Designing a minibinder for a MarR family regulator

The target is a MarR family transcriptional regulator from Gammaproteobacteria, possibly one domain of it: MTSPILSSELRRFIYTIDSIPELEAMLLLHQVLTQVWDENSIAKRLYVSNQDAAVMLQKIAAAGICRVVQEPSQGFIYHPASDELGELIDQLAIYYPRNLIEVTNMIHSKASSSSRVQQFADAFKFFKDK

The starting minibinder is: SDEEARRILRKKLRDFRYVGRIIIEALARGIDRELARRKLRELFDYLASQPPRQQRAFKRLRRRLERMLARL

Predicted complex (target, then binder):
Amino acid sequence: MTSPILSSELRRFIYTIDSIPELEAMLLLHQVLTQVWDENSIAKRLYVSNQDAAVMLQKIAAAGICRVVQEPSQGFIYHPASDELGELIDQLAIYYPRNLIEVTNMIHSKASSSSRVQQFADAFKFFKDK
Amino acid sequence: SDEEARRILRKKLRDFRYVGRIIIEALARGIDRELARRKLRELFDYLASQPPRQQRAFKRLRRRLERMLARL
């Protein structure tokens, strides 16, 4: 299979991503499991400020995708908190390069989608038996 | 609001700039050039399909990407 199908889980995961640079940072970490990245190296590779790189790396670590290390150098290394999360990143790494425009569009549609989902969720609470 | 709409547009332009750069870097490396050319055409078609009120910004983005191509 040369292209994965966009599963419901992968779709939901993509909707949690805030920007393409953030997605790219996840995939840089994923690409070489032993490579340590810091704010400066991410910023240079992705053409973002060191401040933006630091924010992205902290968010990615908080999501359980990478962890802070001191050895072999100070920074962040790919470390998914669960097998399921690791599988989602594996799928993203395959899907995204083949579907660049679709994924970018999904990231930017989430504000409107999130608002609609929240409206339905609130209405559902009022009409739901439980 | 006008403020939120401008913010969303800026994020969208930033992200499609990254996508365009990825495709152009693939062309520069020479790996699978026909695929990269096809994706670039898809990108330009998608940018042209954006709402009329945003077309000036997306045409500017296209010109930026074309300049990057020309330096290859």

Every structure here is predicted, and every effect on binding is judged from those computed complexes rather than measured.

What happens if we change the binder's Tyr18 to Arg and Phe44 to Tyr? The predicted effect is negative. Tyr18, in the first helix, lies against the target's Pro21 and Leu46 and hydrogen-bonds to the Leu46 backbone, while Phe44, in the second, has no steady contact. The mutant cannot be placed reliably on the target, so we cannot tell which substitution is responsible. We keep the starting design.

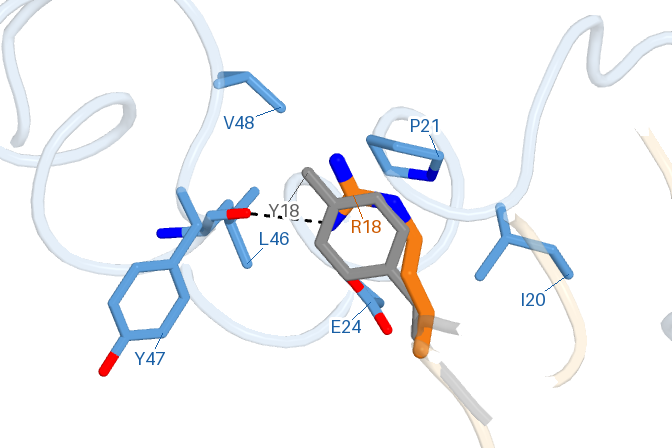
Tyr18 to Arg near the target's Pro21, Glu24 and Leu46, with the old side chain gray, the new one orange and target residues blue. In every panel, a dashed line is a polar contact in that particular model; only those that persist from model to model count as bonds in the text.

What about Asp15 to Glu with Arg21 to Tyr? This is a much poorer predicted binder. In the first helix, Asp15 nestles against the target's Ser19, Ile20 and His108, hydrogen-bonding to His108 and the Ile20 backbone, and Arg21 rests on target Tyr47. No convincing complex emerges for the mutant. Glutamate keeps the charge but is one carbon longer, which may spoil those closely spaced bonds, though Tyr21 could also be at fault.

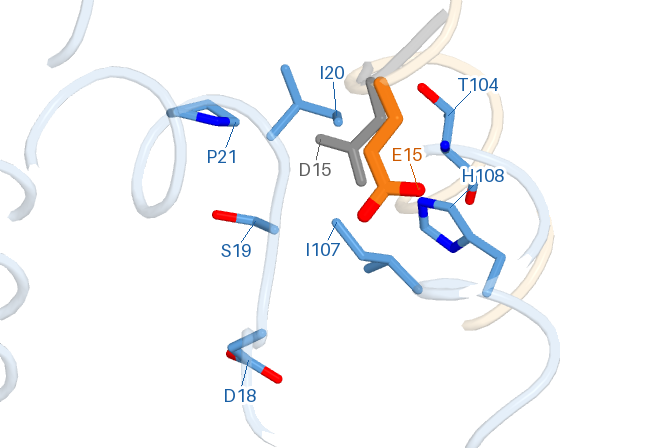
Asp15 to Glu, overlaid on the earlier design's pose, near target Ser19, Ile20 and His108.

Does it matter if we change Arg33 to Glu and Leu69 to Ala? The prediction is essentially unchanged. These positions, in the second and third helices, make no steady target contact before or after, which probably explains why even a charge reversal is tolerated. The starting design stays.

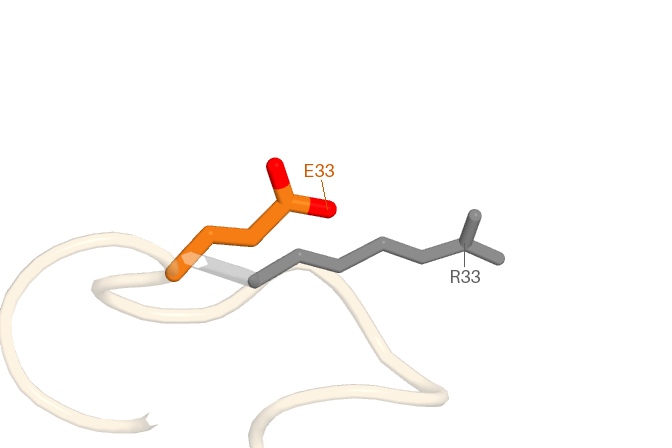
Arg33 to Glu, with no target residue close enough to draw.

How does the second helix take Lys39 to Arg and Leu43 to Lys? The predicted effect is strongly negative. Lys39 donates a hydrogen bond to the backbone of target Arg98, and Leu43 covers target Ile101. The mutant's position is too uncertain to read new contacts from, but putting a charge against a hydrophobic isoleucine is a plausible cost.

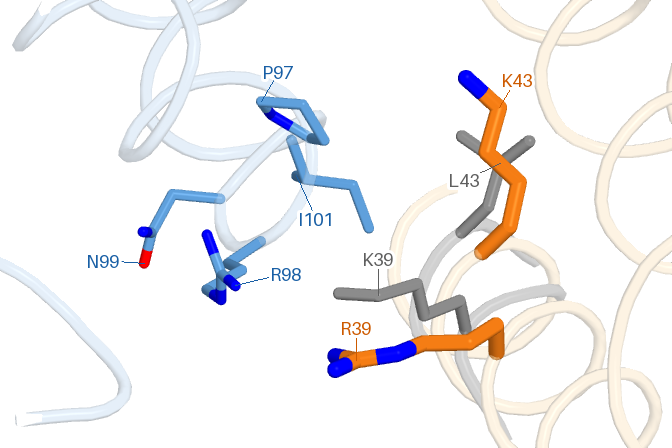
Lys39 to Arg and Leu43 to Lys, overlaid on the earlier design's pose, near target Arg98 and Ile101.

Suppose we change Ile22 to Arg and Lys39 to His? The mutant is a much better predicted binder. Ile22, in the first helix, only grazes the target's Glu24, Tyr96 and Leu100, whereas Arg22 lies along Glu24 and forms a salt bridge with it. His39 keeps the bond to the target's Arg98 backbone, adds one to the Leu100 backbone, and fits against both residues. The binder's Leu35 and Arg38 now engage Arg98 too, and its Val19 moves from target Leu100 to Ile20, although its Tyr46 loses a hydrogen bond to target Asn105. Pairing a charge and seating a compact polar ring could both help. We carry both substitutions forward, and this becomes the best design so far.

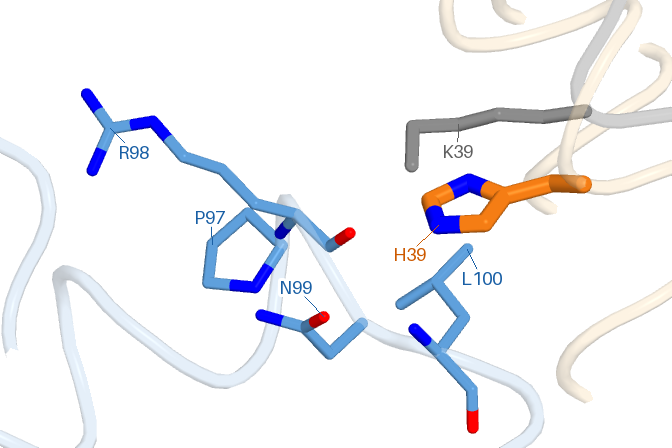
Lys39 to His beside target Arg98, Asn99 and Leu100.

From there, what do Lys11 to Leu and Asp15 to Thr do? Predicted binding falls sharply. Leu11 settles on target His108, which Lys11 only brushed. Thr15, however, retains only a contact with target Ile20, and both of the aspartate's hydrogen bonds disappear. The likely lesson is that a new hydrophobic contact does not repay the loss of a well-placed carboxylate.

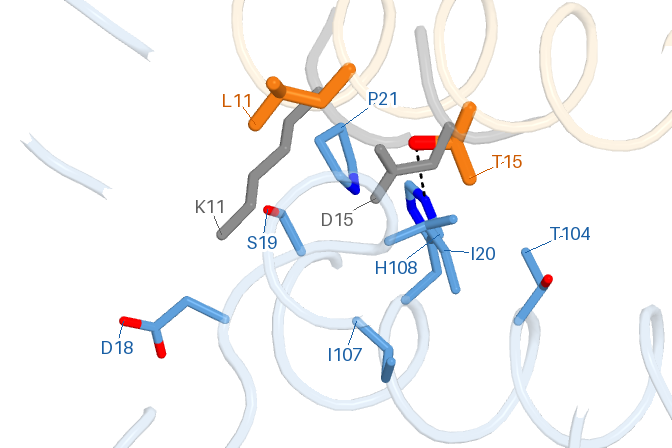
Asp15 to Thr and Lys11 to Leu near target Ser19, Ile20 and His108.

And Tyr18 to His with Arg38 to Gln? The predicted effect is neutral. His18 gives up target Pro21 and the bond to the Leu46 backbone, but still touches Ile20, Glu24 and Leu46 and now hydrogen-bonds to Glu24. Gln38 loses the arginine's bond to the target's Arg98 backbone, while the binder's Val19 and Arg22 gain contact with target Leu100. Gains and losses seem to cancel, and neither substitution is kept.

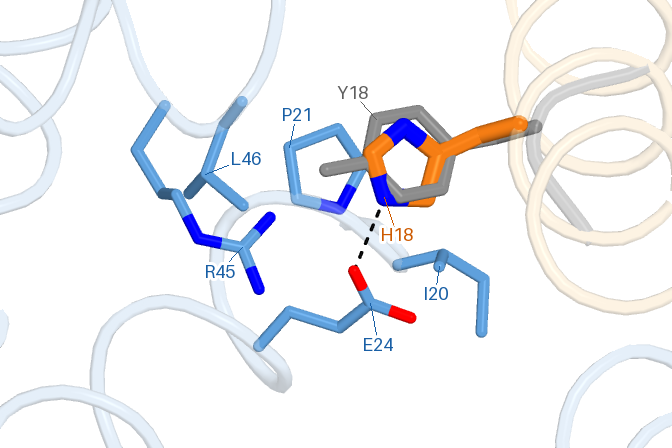
Tyr18 to His near target Ile20, Glu24 and Leu46.

What if we introduce two arginines, Phe16 to Arg and Glu42 to Arg? The result is a far poorer predicted binder. Phe16, in the first helix, leans on the target's Thr104 and Asn105, and Glu42, in the second, on Ile101. The mutant finds no dependable binding position. Two long cations may be hard to accommodate on this uncharged patch of target helix.

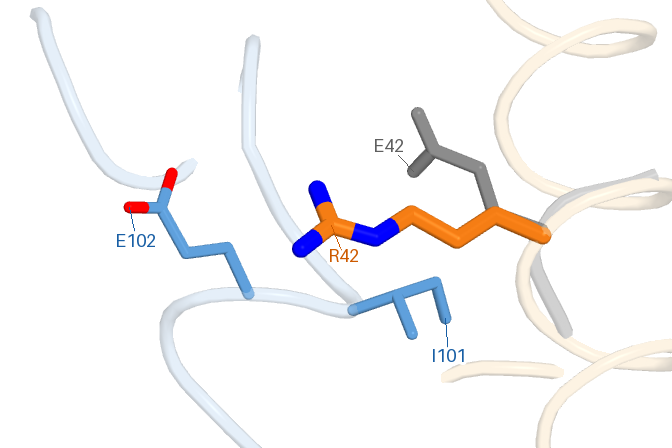
Glu42 to Arg, overlaid on the earlier design's pose, near target Ile101 and Glu102.

How do Lys11 to Pro and Ile23 to Leu fare? Their predicted effect is strongly negative. Pro11 touches target His108, and Leu23 meets target Leu100 just as Ile23 did. A few contacts appear elsewhere, but the binder's Leu35 leaves target Arg98, and its Arg38 and His39 lose their bonds to that residue's backbone. Proline can distort a helix, and leucine branches differently from isoleucine, so either might shift how the binder sits.

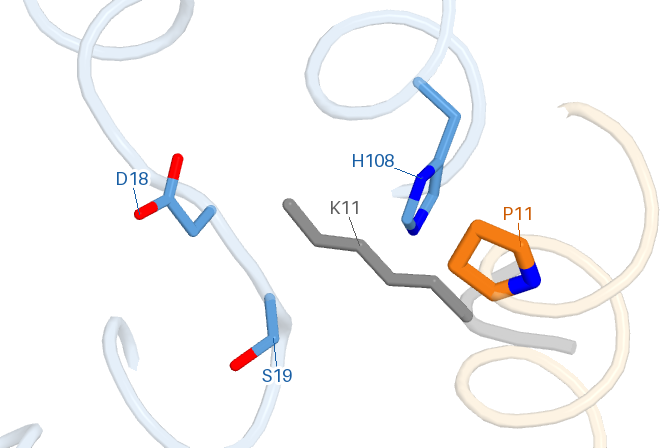
Lys11 to Pro near target Asp18, Ser19 and His108.

What follows from Phe16 to Trp and Tyr46 to Asn? The prediction hardly moves. The larger Trp16 keeps the target's Thr104 and Asn105 and also reaches Ile101 and His108. In the second helix, Asn46 hydrogen-bonds to target Asn105 where the tyrosine simply lay against it. There seems to be room for a bigger ring at position 16, but more contact need not mean a better design, and we leave both substitutions behind.

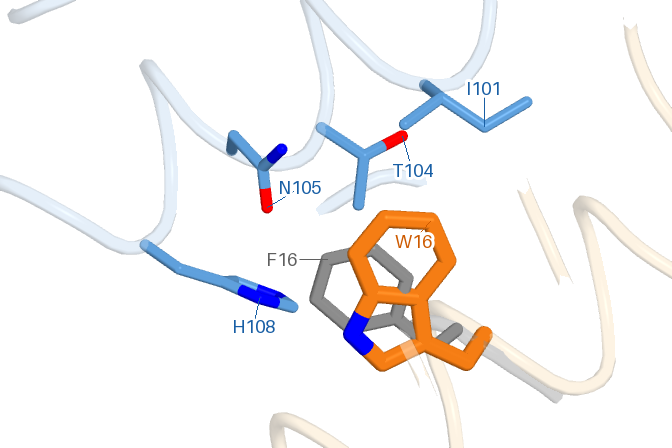
Phe16 to Trp beside target Ile101, Thr104, Asn105 and His108.

What about two tyrosines, Lys12 to Tyr and Phe16 to Tyr? This mutant is a poorer predicted binder. Tyr12 stays on target His108, as the lysine did, and adds a hydrogen bond to its backbone. Tyr16 keeps target Thr104, gains His108, and hydrogen-bonds to Asn105 instead of resting on it. These look like gains, so the contacts do not explain the decline.

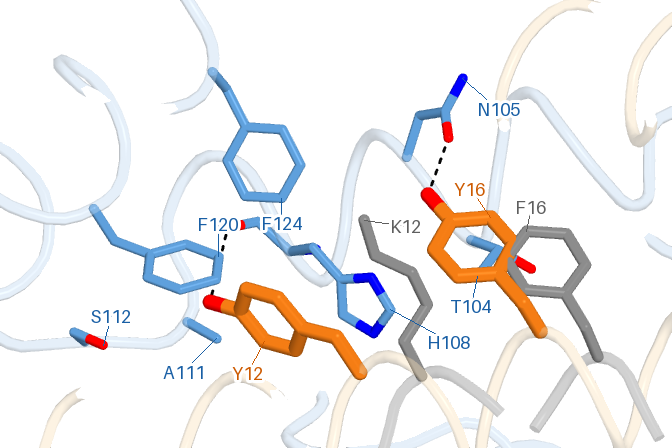
Phe16 to Tyr and Lys12 to Tyr near target Thr104, Asn105 and His108.

How does the design respond to Tyr18 to Glu and Glu42 to Asp? The predicted effect is negative. Asp42 still touches target Ile101, but Glu18 holds none of the tyrosine's contacts with the target's Ile20, Pro21, Glu24 and Leu46, and the binder's Arg21 comes off target Tyr47. Repulsion between the new carboxylate and target Glu24 is a reasonable explanation.

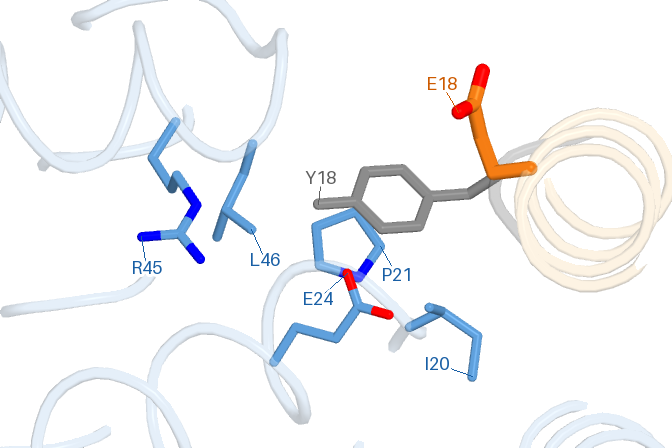
Tyr18 to Glu near target Pro21, Glu24 and Leu46.

What do we get from Arg22 to Lys and Ile23 to Phe? We get a much poorer predicted binder. Lys22 preserves the salt bridge to target Glu24, and Phe23 still meets target Leu100. Elsewhere the contacts rearrange: the binder's Arg29 bonds to target Tyr47 as Arg21 leaves it, and its Leu35 and Arg38 let go of target Arg98. The bulkier ring may push the second helix away, though the lysine could contribute too.

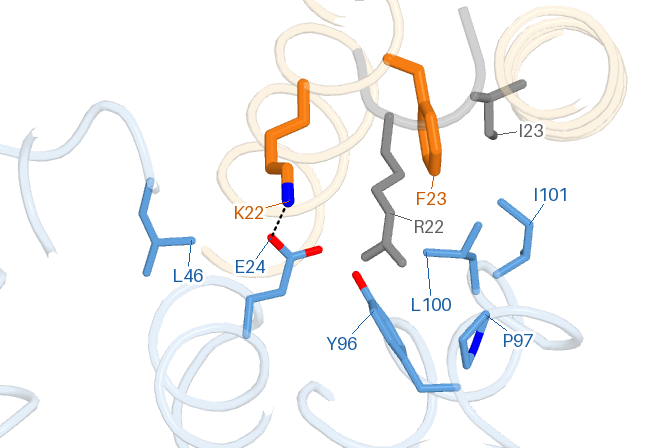
Arg22 to Lys and Ile23 to Phe near target Glu24, Tyr96 and Leu100.

What happens with Phe16 to Met and Val19 to Ala? There is no appreciable predicted effect. Met16 keeps target Thr104 and trades Asn105 for Ile101. Ala19 loses the valine's contact with target Ile20 and only skims Leu100 and Ile101, while the binder's Arg22 picks up target Leu100. Position 16 evidently need not be aromatic, and position 19 can be small. The best design so far is unchanged.

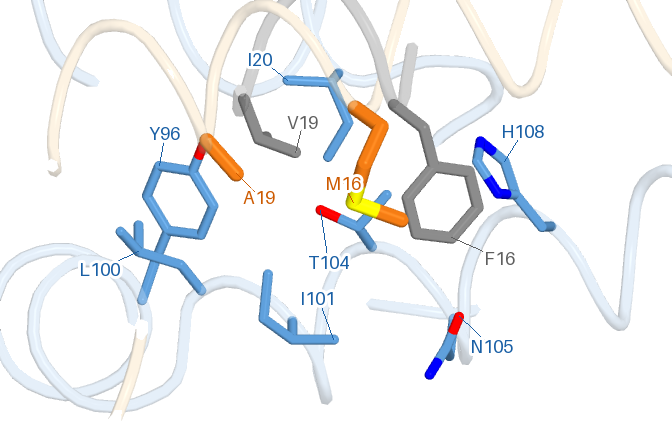
Phe16 to Met and Val19 to Ala near target Ile20, Leu100, Ile101 and Thr104.

And if we take Val19 to Leu and Arg22 to Tyr? The predicted effect is large and negative. Leu19 reaches the target's Leu100 and Thr104 in place of Ile20. Tyr22 also lies on Leu100, and the salt bridge with target Glu24 is gone. The binder's Tyr18 slips off target Pro21 as well. The missing charge pair and crowding around Leu100 are both plausible causes.

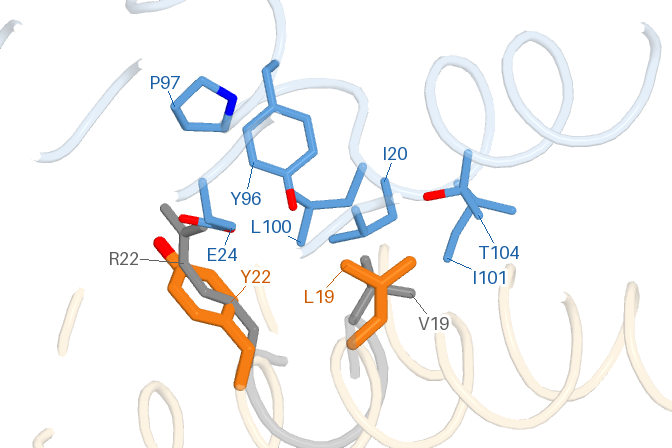
Val19 to Leu and Arg22 to Tyr near target Ile20, Glu24, Leu100 and Thr104.

How about His39 to Glu and Leu43 to Glu? The mutant is a far poorer predicted binder, with no well-defined complex. A charged glutamate cannot donate hydrogen bonds as His39 may to the backbone of target Arg98 and Leu100, and it is a poor substitute for leucine against target Ile101. Either mismatch could account for the loss.

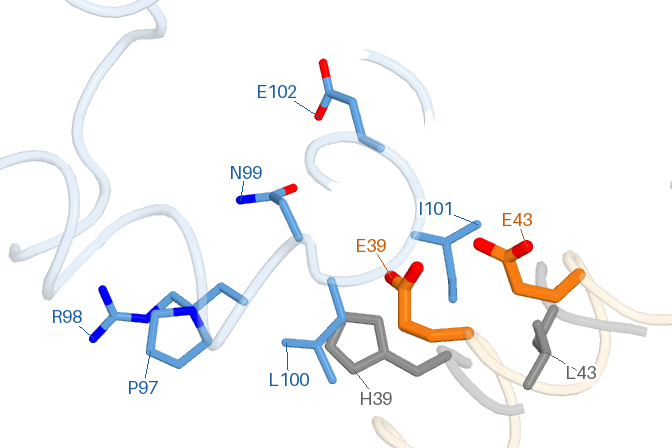
His39 to Glu and Leu43 to Glu, overlaid on the earlier design's pose, near target Arg98, Leu100 and Ile101.

Where do Val19 to Tyr and Arg38 to His lead? Predicted binding drops steeply, and the mutant's placement is uncertain. Val19 had fitted against target Ile20, and Arg38 had bonded to the target's Arg98 backbone. Since the Gln38 mutant lost that bond without an overall penalty, suspicion falls mainly on a tyrosine too large for position 19.

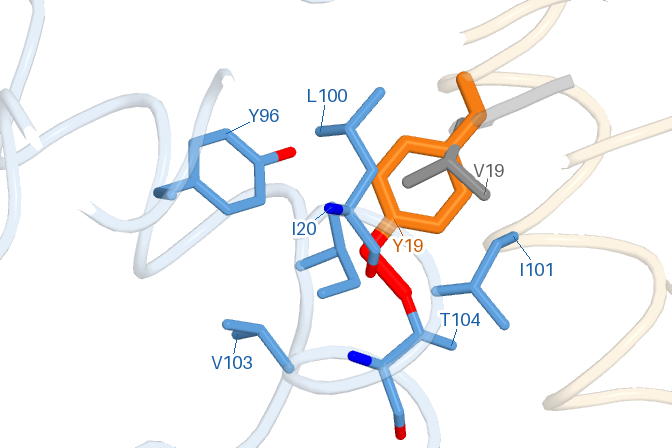
Val19 to Tyr among target Ile20, Tyr96, Leu100 and Thr104.

What do Ile8 to Glu and Tyr18 to Arg do together? The predicted effect is positive. Near the start of the first helix, Ile8 has no steady contact, whereas Glu8 forms a salt bridge with target Arg116. Arg18 keeps the target's Ile20 and Pro21 and the bond to the Leu46 backbone, and joins the binder's Arg22 in pairing with target Glu24. His39 adds a bond to the target's Asn99 backbone, though the binder's Arg21 leaves target Tyr47. Complementary charges probably explain the gain, and we keep both substitutions. Arg18 also appeared in our first, poorer mutant, so its companion substitution or the surrounding sequence evidently matters.

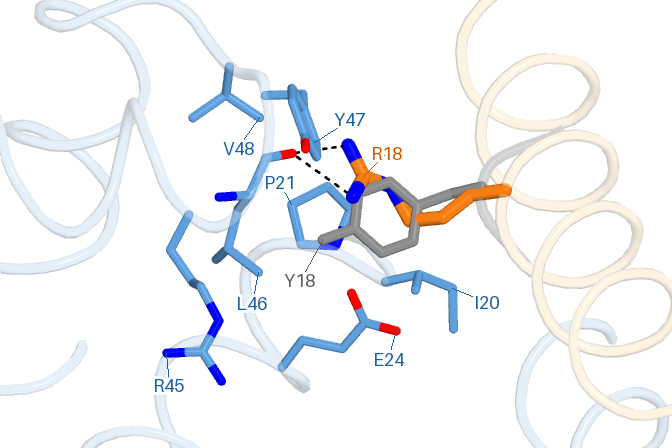
Tyr18 to Arg near target Ile20, Pro21, Glu24 and Leu46.

This is the best design overall, a much better predicted binder than the start, with a confidently modelled interface. It carries Ile8 to Glu, Tyr18 to Arg, Ile22 to Arg and Lys39 to His: SDEEARRELRKKLRDFRRVGRRIIEALARGIDRELARRHLRELFDYLASQPPRQQRAFKRLRRRLERMLARL

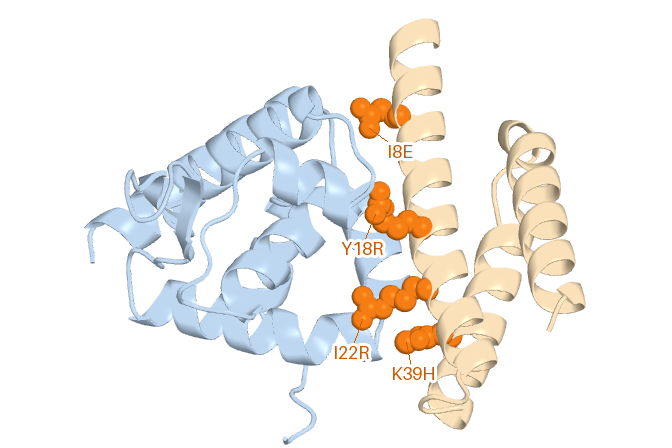
The final complex, with the target pale blue, the binder pale orange and the side chains that differ from the start as orange spheres.

So what does this target want from a binder? Remembering that every substitution came with a partner, we can say that the predictions favor matched charges and precise hydrogen bonds around a snug hydrophobic patch. On the binder's first helix, they favor arginines at 18 and 22 facing target Glu24, glutamate at 8 facing target Arg116, and aspartate at 15 bonding to target His108 and the Ile20 backbone. On the second, they favor histidine at 39 along the target backbone from Arg98 to Leu100.

The hydrophobic positions appear to need the right size: Phe, Trp or Met at 16 against target Thr104, a small Val or Ala at 19, Ile at 23 on target Leu100, and Leu at 43 on target Ile101. The predictions disfavor mutants that put a charge at 16 or 43, an acid at 18 or 39, extra bulk at 19 or proline at 11, and those that replace Asp15, Arg22 or Ile23, even with a close chemical relative.